# Editing a minibinder against a DUF4031 domain-containing protein

The binder covers a mixed surface on its target, a DUF4031 domain-containing protein. One part is a helix that displays hydrophobic side chains beside positively charged arginines. The other is a patch of strands and loops with exposed backbone. The binder itself has 72 residues and three helices.

Target sequence: MAVYVDDMKWPFKGMVMCHMLADTTEELHAMAALLGMERRWVQYPGTPKEHYDIPMQRRVLAVEAGAIEVNWRFVVGLIRSRRDDAT

Starting binder sequence: DKEYEEKQKEFLRVFKAENKGKLKELGEKLSKDDRDNFKFAMGYPPKNIGMTLEEKLKEGAEIVEYFLELAQ

In silico complex, binder last:
Amino acid sequence: MAVYVDDMKWPFKGMVMCHMLADTTEELHAMAALLGMERRWVQYPGTPKEHYDIPMQRRVLAVEAGAIEVNWRFVVGLIRSRRDDAT
Amino acid sequence: DKEYEEKQKEFLRVFKAENKGKLKELGEKLSKDDRDNFKFAMGYPPKNIGMTLEEKLKEGAEIVEYFLELAQ
């Protein structure tokens, strides 16, 4: 069980956002629900890039709930490993 | 916002100029999946408001080198 939040920071509607990914789609959606995110906000559903865009306030909550802070290199590695598993 | 967009354009202009030959090589050698992964990774430097232009260009170069190694 592992959920990840990256270190990207981009502006969106007065918030600052990052990416949240996980080892499995089930883990991703479970953490999203815990954070109060709606399922329909998921990006790239059903693909190796499946993630949520989350604001910094939710990122804090995710880390408190056990999410691991990662960088772009880790995220690319995760996506690449998920492509291999899917084939 | 317009200032944010102009900073992204400035990054892309300088990044493309500094990495022209390497970007051509990536386009020729990367798999379809890794070209998509490269596109995703290249979102990090231009969008990240927590970085200076110099830091963004350094990260961009690191991304290019990462994918060149994968293309070997």

Every structure and outcome here comes from computation, with nothing measured in a laboratory. Each design is made from, and compared with, the best one so far, called the reference.

## Design 1: positions 59 and 67

The edits are glutamate 59 to glutamine and phenylalanine 67 to tryptophan, both in helix 3. The original residues rest against target Trp72 and Val76, respectively.

The prediction is that this variant probably binds about as strongly as the reference. Both contacts survive, Trp67 also reaches Trp72, and binder Asp34 gains a salt bridge to target Arg83. These additions bring no evident benefit, so the starting binder remains the reference.

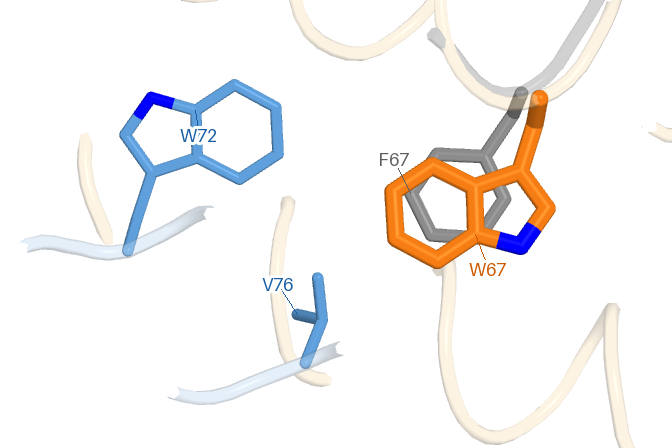
Phenylalanine 67 to tryptophan, with the old side chain gray, the new one orange, and target Trp72 and Val76 blue. Each close-up shows one of several predicted models, with close polar atoms joined by dashes; some don't hold up in repeat predictions, and the text doesn't count them.

## Design 2: positions 4 and 62

This design changes tyrosine 4 to leucine in helix 1 and glutamate 62 to isoleucine in helix 3. Tyr4 lies against target Pro11, while Glu62 grazes target Trp72.

Predicted affinity is down, and both edits are dropped. Leu4 still meets Pro11, and Ile62 only brushes target Trp72 and Arg73. Binder Asn48 gains a hydrogen bond to the target's Lys9 backbone, but binder Asp36 loses its salt bridge to target Lys49. That loss may contribute, though neither edit can be singled out.

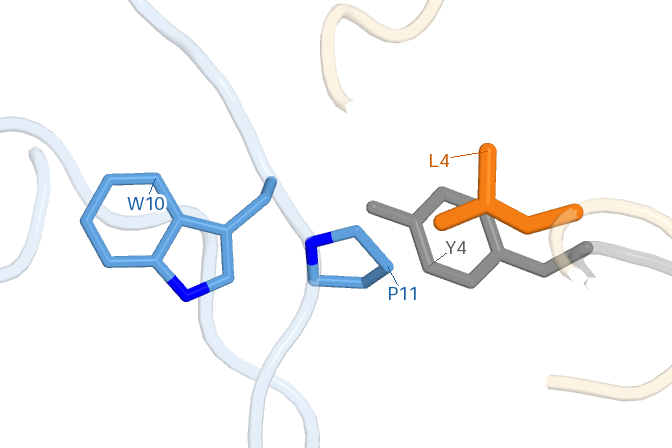
Tyrosine 4 to leucine beside target Trp10 and Pro11.

## Design 3: position 66

The edit is tyrosine 66 to methionine, replacing a helix 3 ring that contacts target Trp72, Arg73 and Val76.

The modelled interface is plausibly as stable as before, and the reference stands. Met66 keeps Trp72 and Val76 but loses Arg73, while binder Asn37 and Phe40 pick up contacts elsewhere. A flexible hydrophobic chain seems an adequate substitute for the ring.

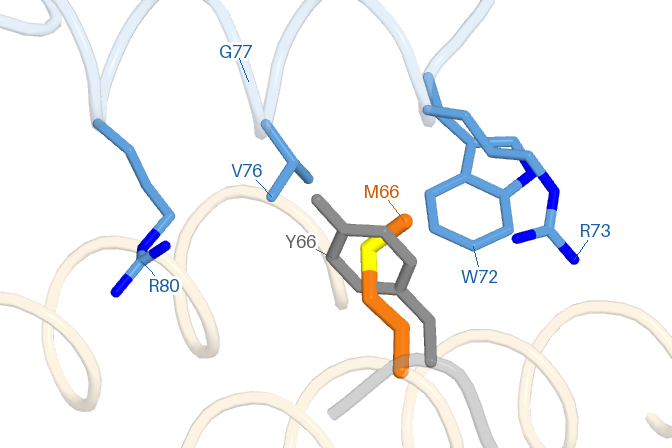
Tyrosine 66 to methionine among target Trp72, Arg73, Val76, Gly77 and Arg80.

## Design 4: positions 43 and 59

Glycine 43 to glutamine in helix 2 accompanies glutamate 59 to isoleucine in helix 3. Gly43 scarcely reaches target Met8, and Glu59 leans on target Trp72.

Here is what the pair does: it raises predicted affinity, making this the new reference. Gln43 settles against Met8, Ile59 only skims Trp72, and binder Lys47 gains contact with target Trp10. Glutamine may help by filling space or by favoring a helix more than glycine does, but the credit cannot be divided between the edits.

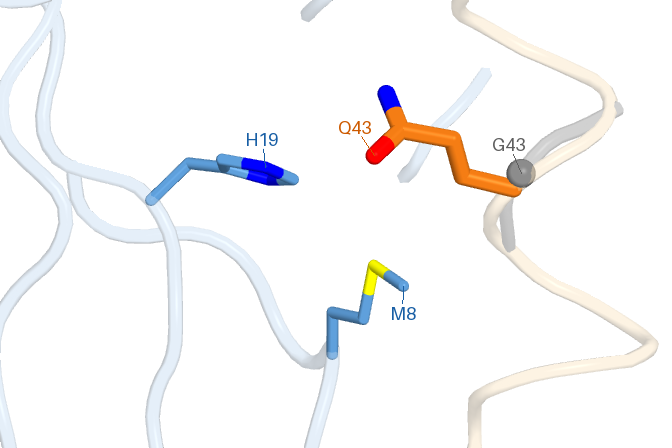
Glycine 43 to glutamine near target Met8 and His19.

## Design 5: position 70

Near the end of helix 3, the edit is leucine 70 to methionine. Leu70 sits against target Arg80.

What happens to predicted binding is that it stays put, so leucine is retained. Met70 keeps the same partner, and binder Asn37 and Tyr66 add packing against target Arg83 and Arg80, respectively. Either side chain can presumably lie along the hydrocarbon part of the arginine.

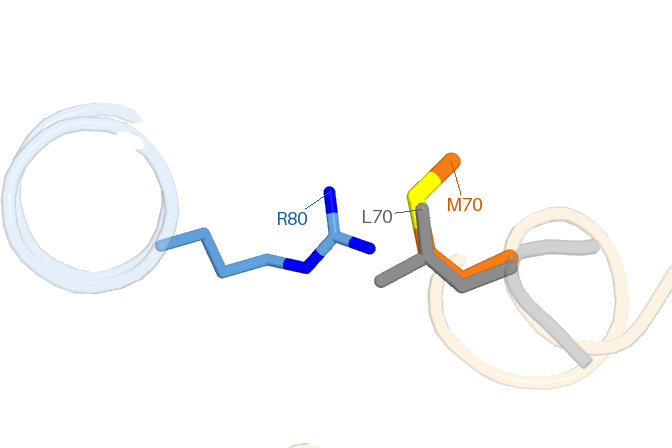
Leucine 70 to methionine beside target Arg80.

## Design 6: position 46

This design changes proline 46 to lysine, late in helix 2. The proline has no lasting contact with the target.

The upshot is a variant predicted to bind better, and it becomes the reference. Lys46 makes no lasting contact either. Binder Asn48 now rests against target Lys9, while Gln43 loses its packing with target Met8. The contacts do not clearly explain the gain. Removing proline's backbone constraint may let the neighboring loop settle differently.

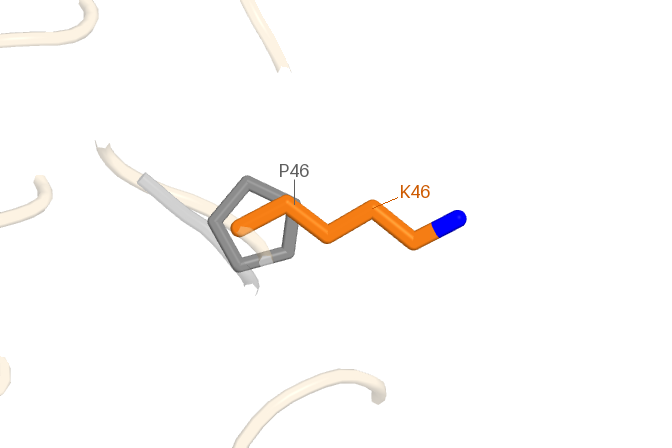
Proline 46 to lysine, with no target residue near enough to draw.

## Design 7: positions 4 and 40

The edits are tyrosine 4 to glutamate and phenylalanine 40 to tryptophan. Tyr4 touches target Pro11, and Phe40, in helix 2, now nestles against target His19, Val75 and Ile79.

This variant is expected to bind about as strongly as the reference, and neither edit is kept. Glu4 lets go of Pro11, while Trp40 retains its predecessor's partners and adds target His51. Binder Ala41 and Gln43 gain packing with target Trp72 and Met8, respectively. Both edits may be harmless, or their effects may cancel.

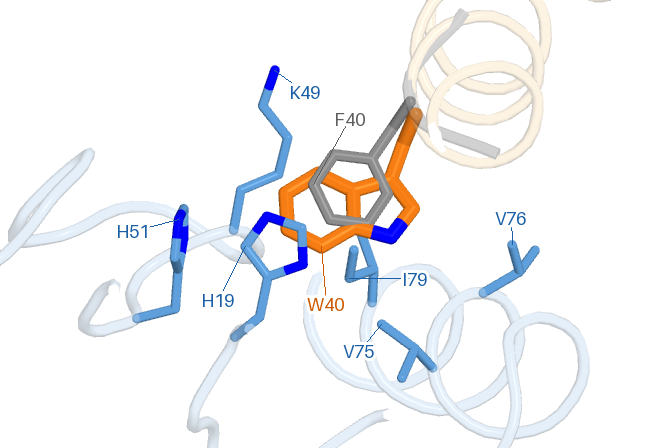
Phenylalanine 40 to tryptophan among target His19, Lys49, His51, Val75, Val76 and Ile79.

## Design 8: position 40

Changing phenylalanine 40 to aspartate puts a short, charged side chain where the ring meets target His19, Val75 and Ile79.

Computed affinity is flat, and Phe40 stays. Asp40 gives up the ring's packing but forms a salt bridge with target Lys49. The charge pair plausibly compensates, suggesting that this site accepts two quite different kinds of chemistry.

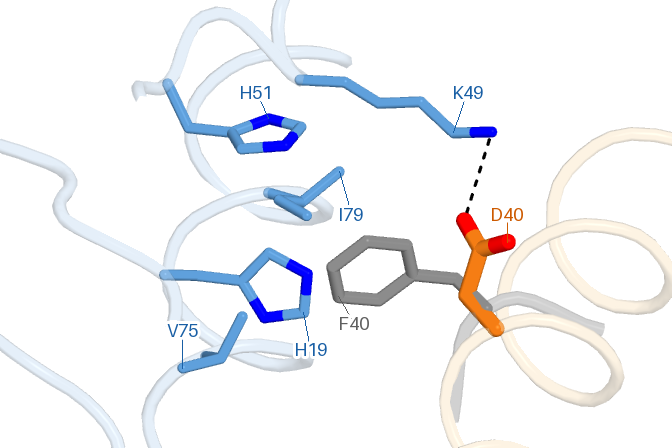
Phenylalanine 40 to aspartate with target His19, Lys49, His51, Val75 and Ile79.

## Design 9: position 36

The edit is aspartate 36 to tyrosine in helix 2. Asp36 forms salt bridges with target Lys49 and Arg83.

The predicted interface appears as stable as before, leaving the reference unchanged. Both bridges disappear, and Tyr36 makes a backbone hydrogen bond to Lys49. Salt bridges on protein surfaces compete with water, so these may contribute little overall.

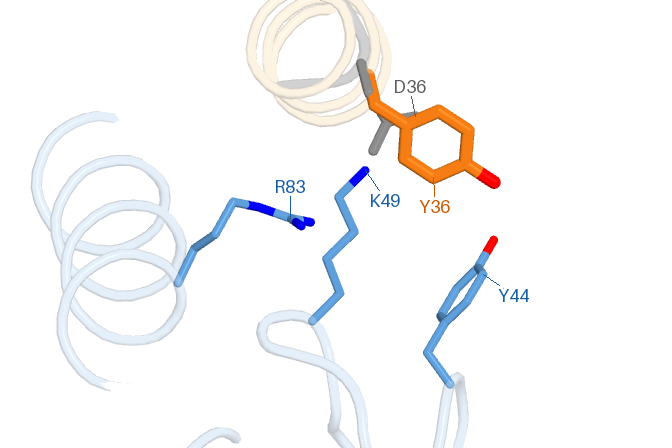
Aspartate 36 to tyrosine near the target's Tyr44, Lys49 and Arg83.

## Design 10: positions 40 and 70

This design combines phenylalanine 40 to alanine with leucine 70 to methionine. Phe40 contacts target His19, Val75 and Ile79, and Leu70 contacts target Arg80.

Together the edits lower predicted affinity sharply, and they are discarded. The binder can no longer be placed reliably, so its contacts are unknown. Since Met70 alone is neutral in design 5, alanine is the likelier cause. Its methyl group can supply neither a ring's packing nor aspartate's salt bridge.

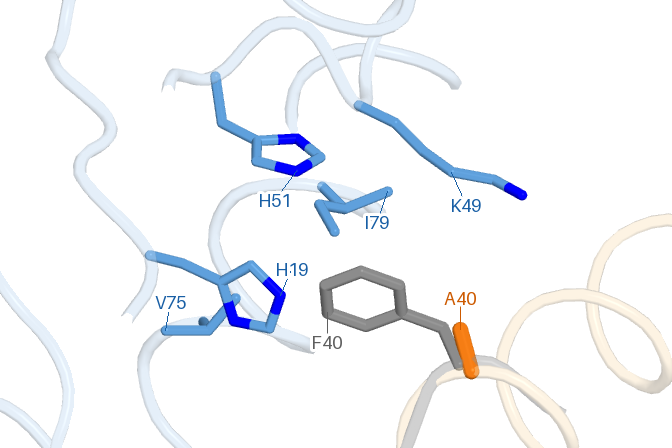
Phenylalanine 40 to alanine, overlaid on the reference pose, with target His19, Lys49, His51, Val75 and Ile79.

## Design 11: position 62

Glutamate 62 to aspartate shortens a helix 3 side chain that only grazes target Trp72.

Predicted binding holds steady, and the reference keeps glutamate. Asp62 touches Trp72 just as lightly. Preserving the charge at such a peripheral position probably leaves little to disturb.

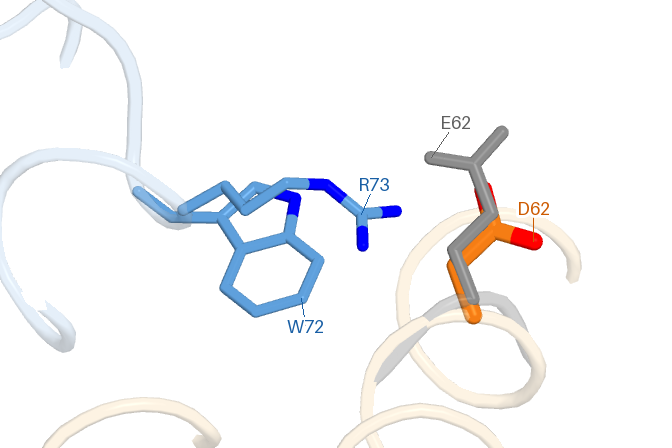
Glutamate 62 to aspartate near target Trp72 and Arg73.

## Design 12: position 41

The edit is alanine 41 to glutamate in helix 2, where the small alanine lightly touches target Trp72 and Val76.

This variant is predicted to bind the target worse and is set aside. Glu41 meets Val76 and bridges to target Arg80 and Arg83, and binder Asn37 and Phe40 gain contacts. However, binder Asp33 loses its hold on Arg83, and Asp34 its bridge to Arg80. The glutamate seems to take over existing partners while bringing a charge against hydrophobic surface.

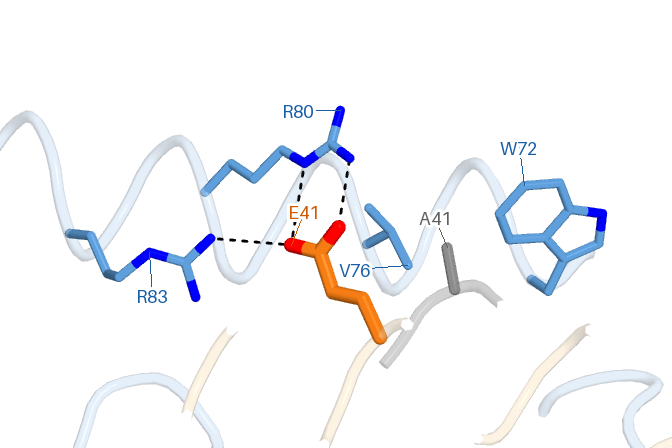
Alanine 41 to glutamate among target Trp72, Val76, Arg80 and Arg83.

## Design 13: positions 33 and 36

Aspartate 33 to asparagine and aspartate 36 to methionine remove two charges from helix 2. Both aspartates pair with target Arg83, and Asp36 also pairs with target Lys49.

By prediction, the variant probably binds as strongly as the reference, which stays in place. Asn33 rests against Arg83 without a salt bridge, and Met36 hardly reaches Lys49. As in design 9, these particular charge pairs look dispensable.

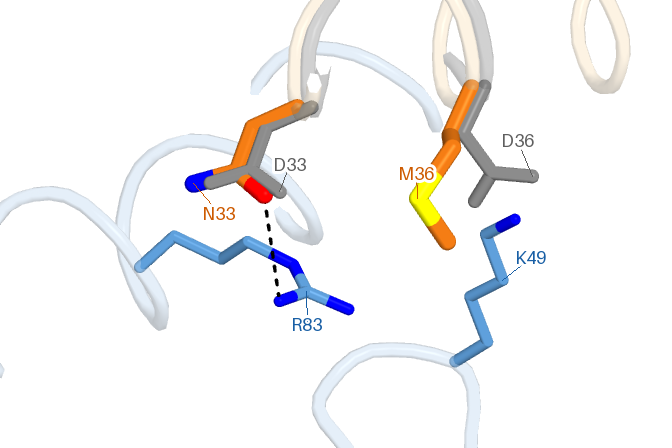
Aspartate 36 to methionine and aspartate 33 to asparagine beside target Lys49 and Arg83.

## Design 14: position 49

The edit is isoleucine 49 to aspartate, in the loop after helix 2. Ile49 lies against target Lys9, Pro11 and Val16, and its backbone hydrogen-bonds to that of Lys9.

Predicted affinity is level, so isoleucine remains. Asp49 keeps the backbone bond and the Pro11 contact but loses the other packing, and binder Asn48 no longer rests on Lys9. The backbone bond, available to either residue, may matter more than the side chain.

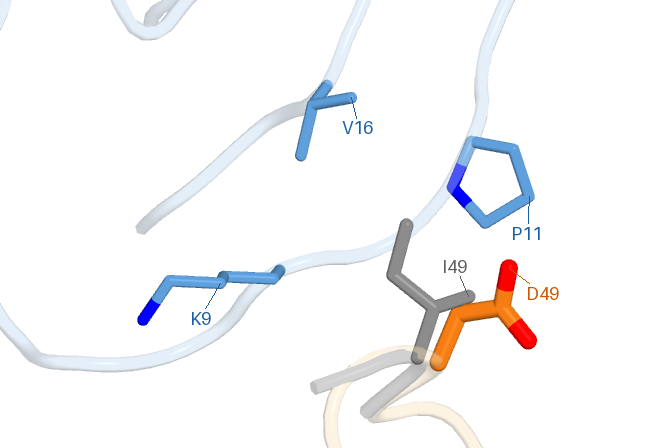
Isoleucine 49 to aspartate with target Lys9, Pro11 and Val16.

## Design 15: position 59

Isoleucine 59 to leucine moves the branch point of a helix 3 side chain that just skims target Trp72.

The modelled interface is plausibly no more or less stable, and Ile59 stays. Leu59 lies more fully against Trp72, as glutamate and glutamine do in earlier designs. Closer packing from this position apparently adds little.

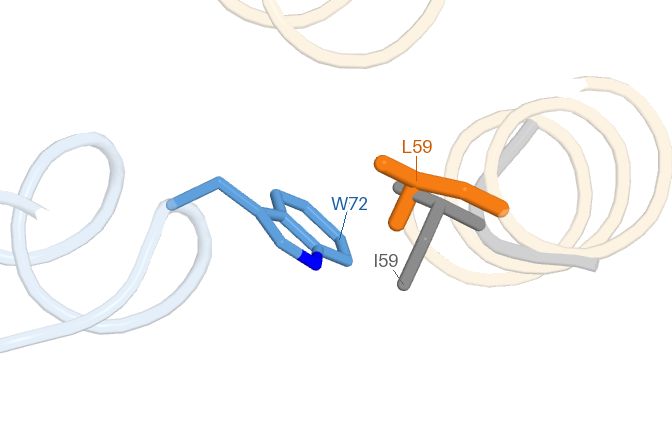
Isoleucine 59 to leucine beside target Trp72.

## Design 16: position 37

The edit is asparagine 37 to aspartate in helix 2. Asn37 makes only glancing contact with target Ile79, Arg80 and Arg83.

This edit raises predicted affinity and is carried forward. Asp37 forms salt bridges with both arginines. Binder Asp36 loses its bridge to Arg83, but Asp33 and Asp34 keep theirs, unlike in design 12. Aspartate probably helps by adding a well-placed charge with almost no change in shape.

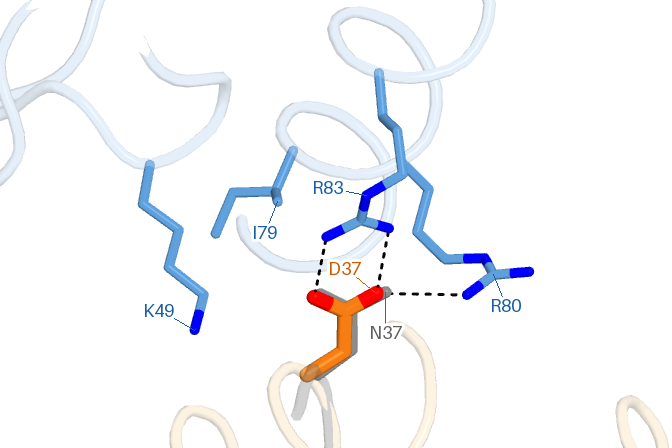
Asparagine 37 to aspartate among target Lys49, Ile79, Arg80 and Arg83.

## What this target wants from a binder

Design 16 is the best overall and is predicted to bind far better than the start. It carries asparagine 37 to aspartate, glycine 43 to glutamine, proline 46 to lysine and glutamate 59 to isoleucine.

Final binder sequence: DKEYEEKQKEFLRVFKAENKGKLKELGEKLSKDDRDDFKFAMQYPKKNIGMTLEEKLKIGAEIVEYFLELAQ

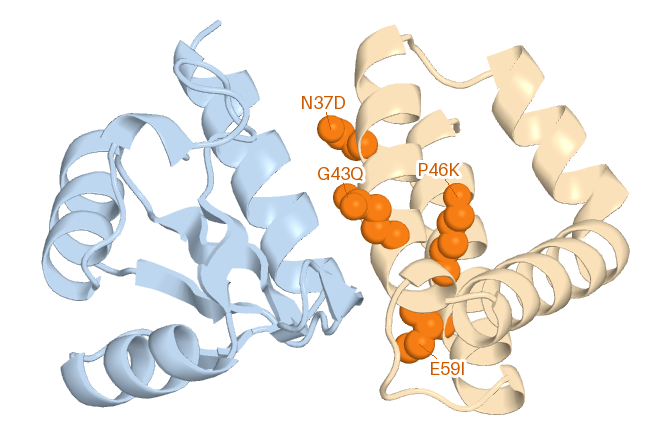
The final complex, with the target pale blue, the binder pale orange, and side chains that differ from the start as orange spheres.

The predictions favor a short acidic side chain at binder position 37, facing target Arg80 and Arg83 alongside Asp34. Position 40 appears to need either an aromatic ring against target His19, Val75 and Ile79, or an aspartate paired with target Lys49. In helix 3, hydrophobic residues at 63, 66 and 70 cover the target helix, with methionine tolerated at the latter two.

On the other patch, binder Tyr44 hydrogen-bonds to target Asp6 and contacts Met8 and Trp72, although no edit tests its importance. Binder residues 48 and 49 bond to exposed target backbone. The predictions also favor lysine over proline at 46, and Gln43 together with Ile59.

They argue against glutamate at 41, against Leu4 combined with Ile62, and probably most strongly against alanine at 40. Added contacts alone do not ensure better predicted binding, so weigh each new interaction against those it displaces.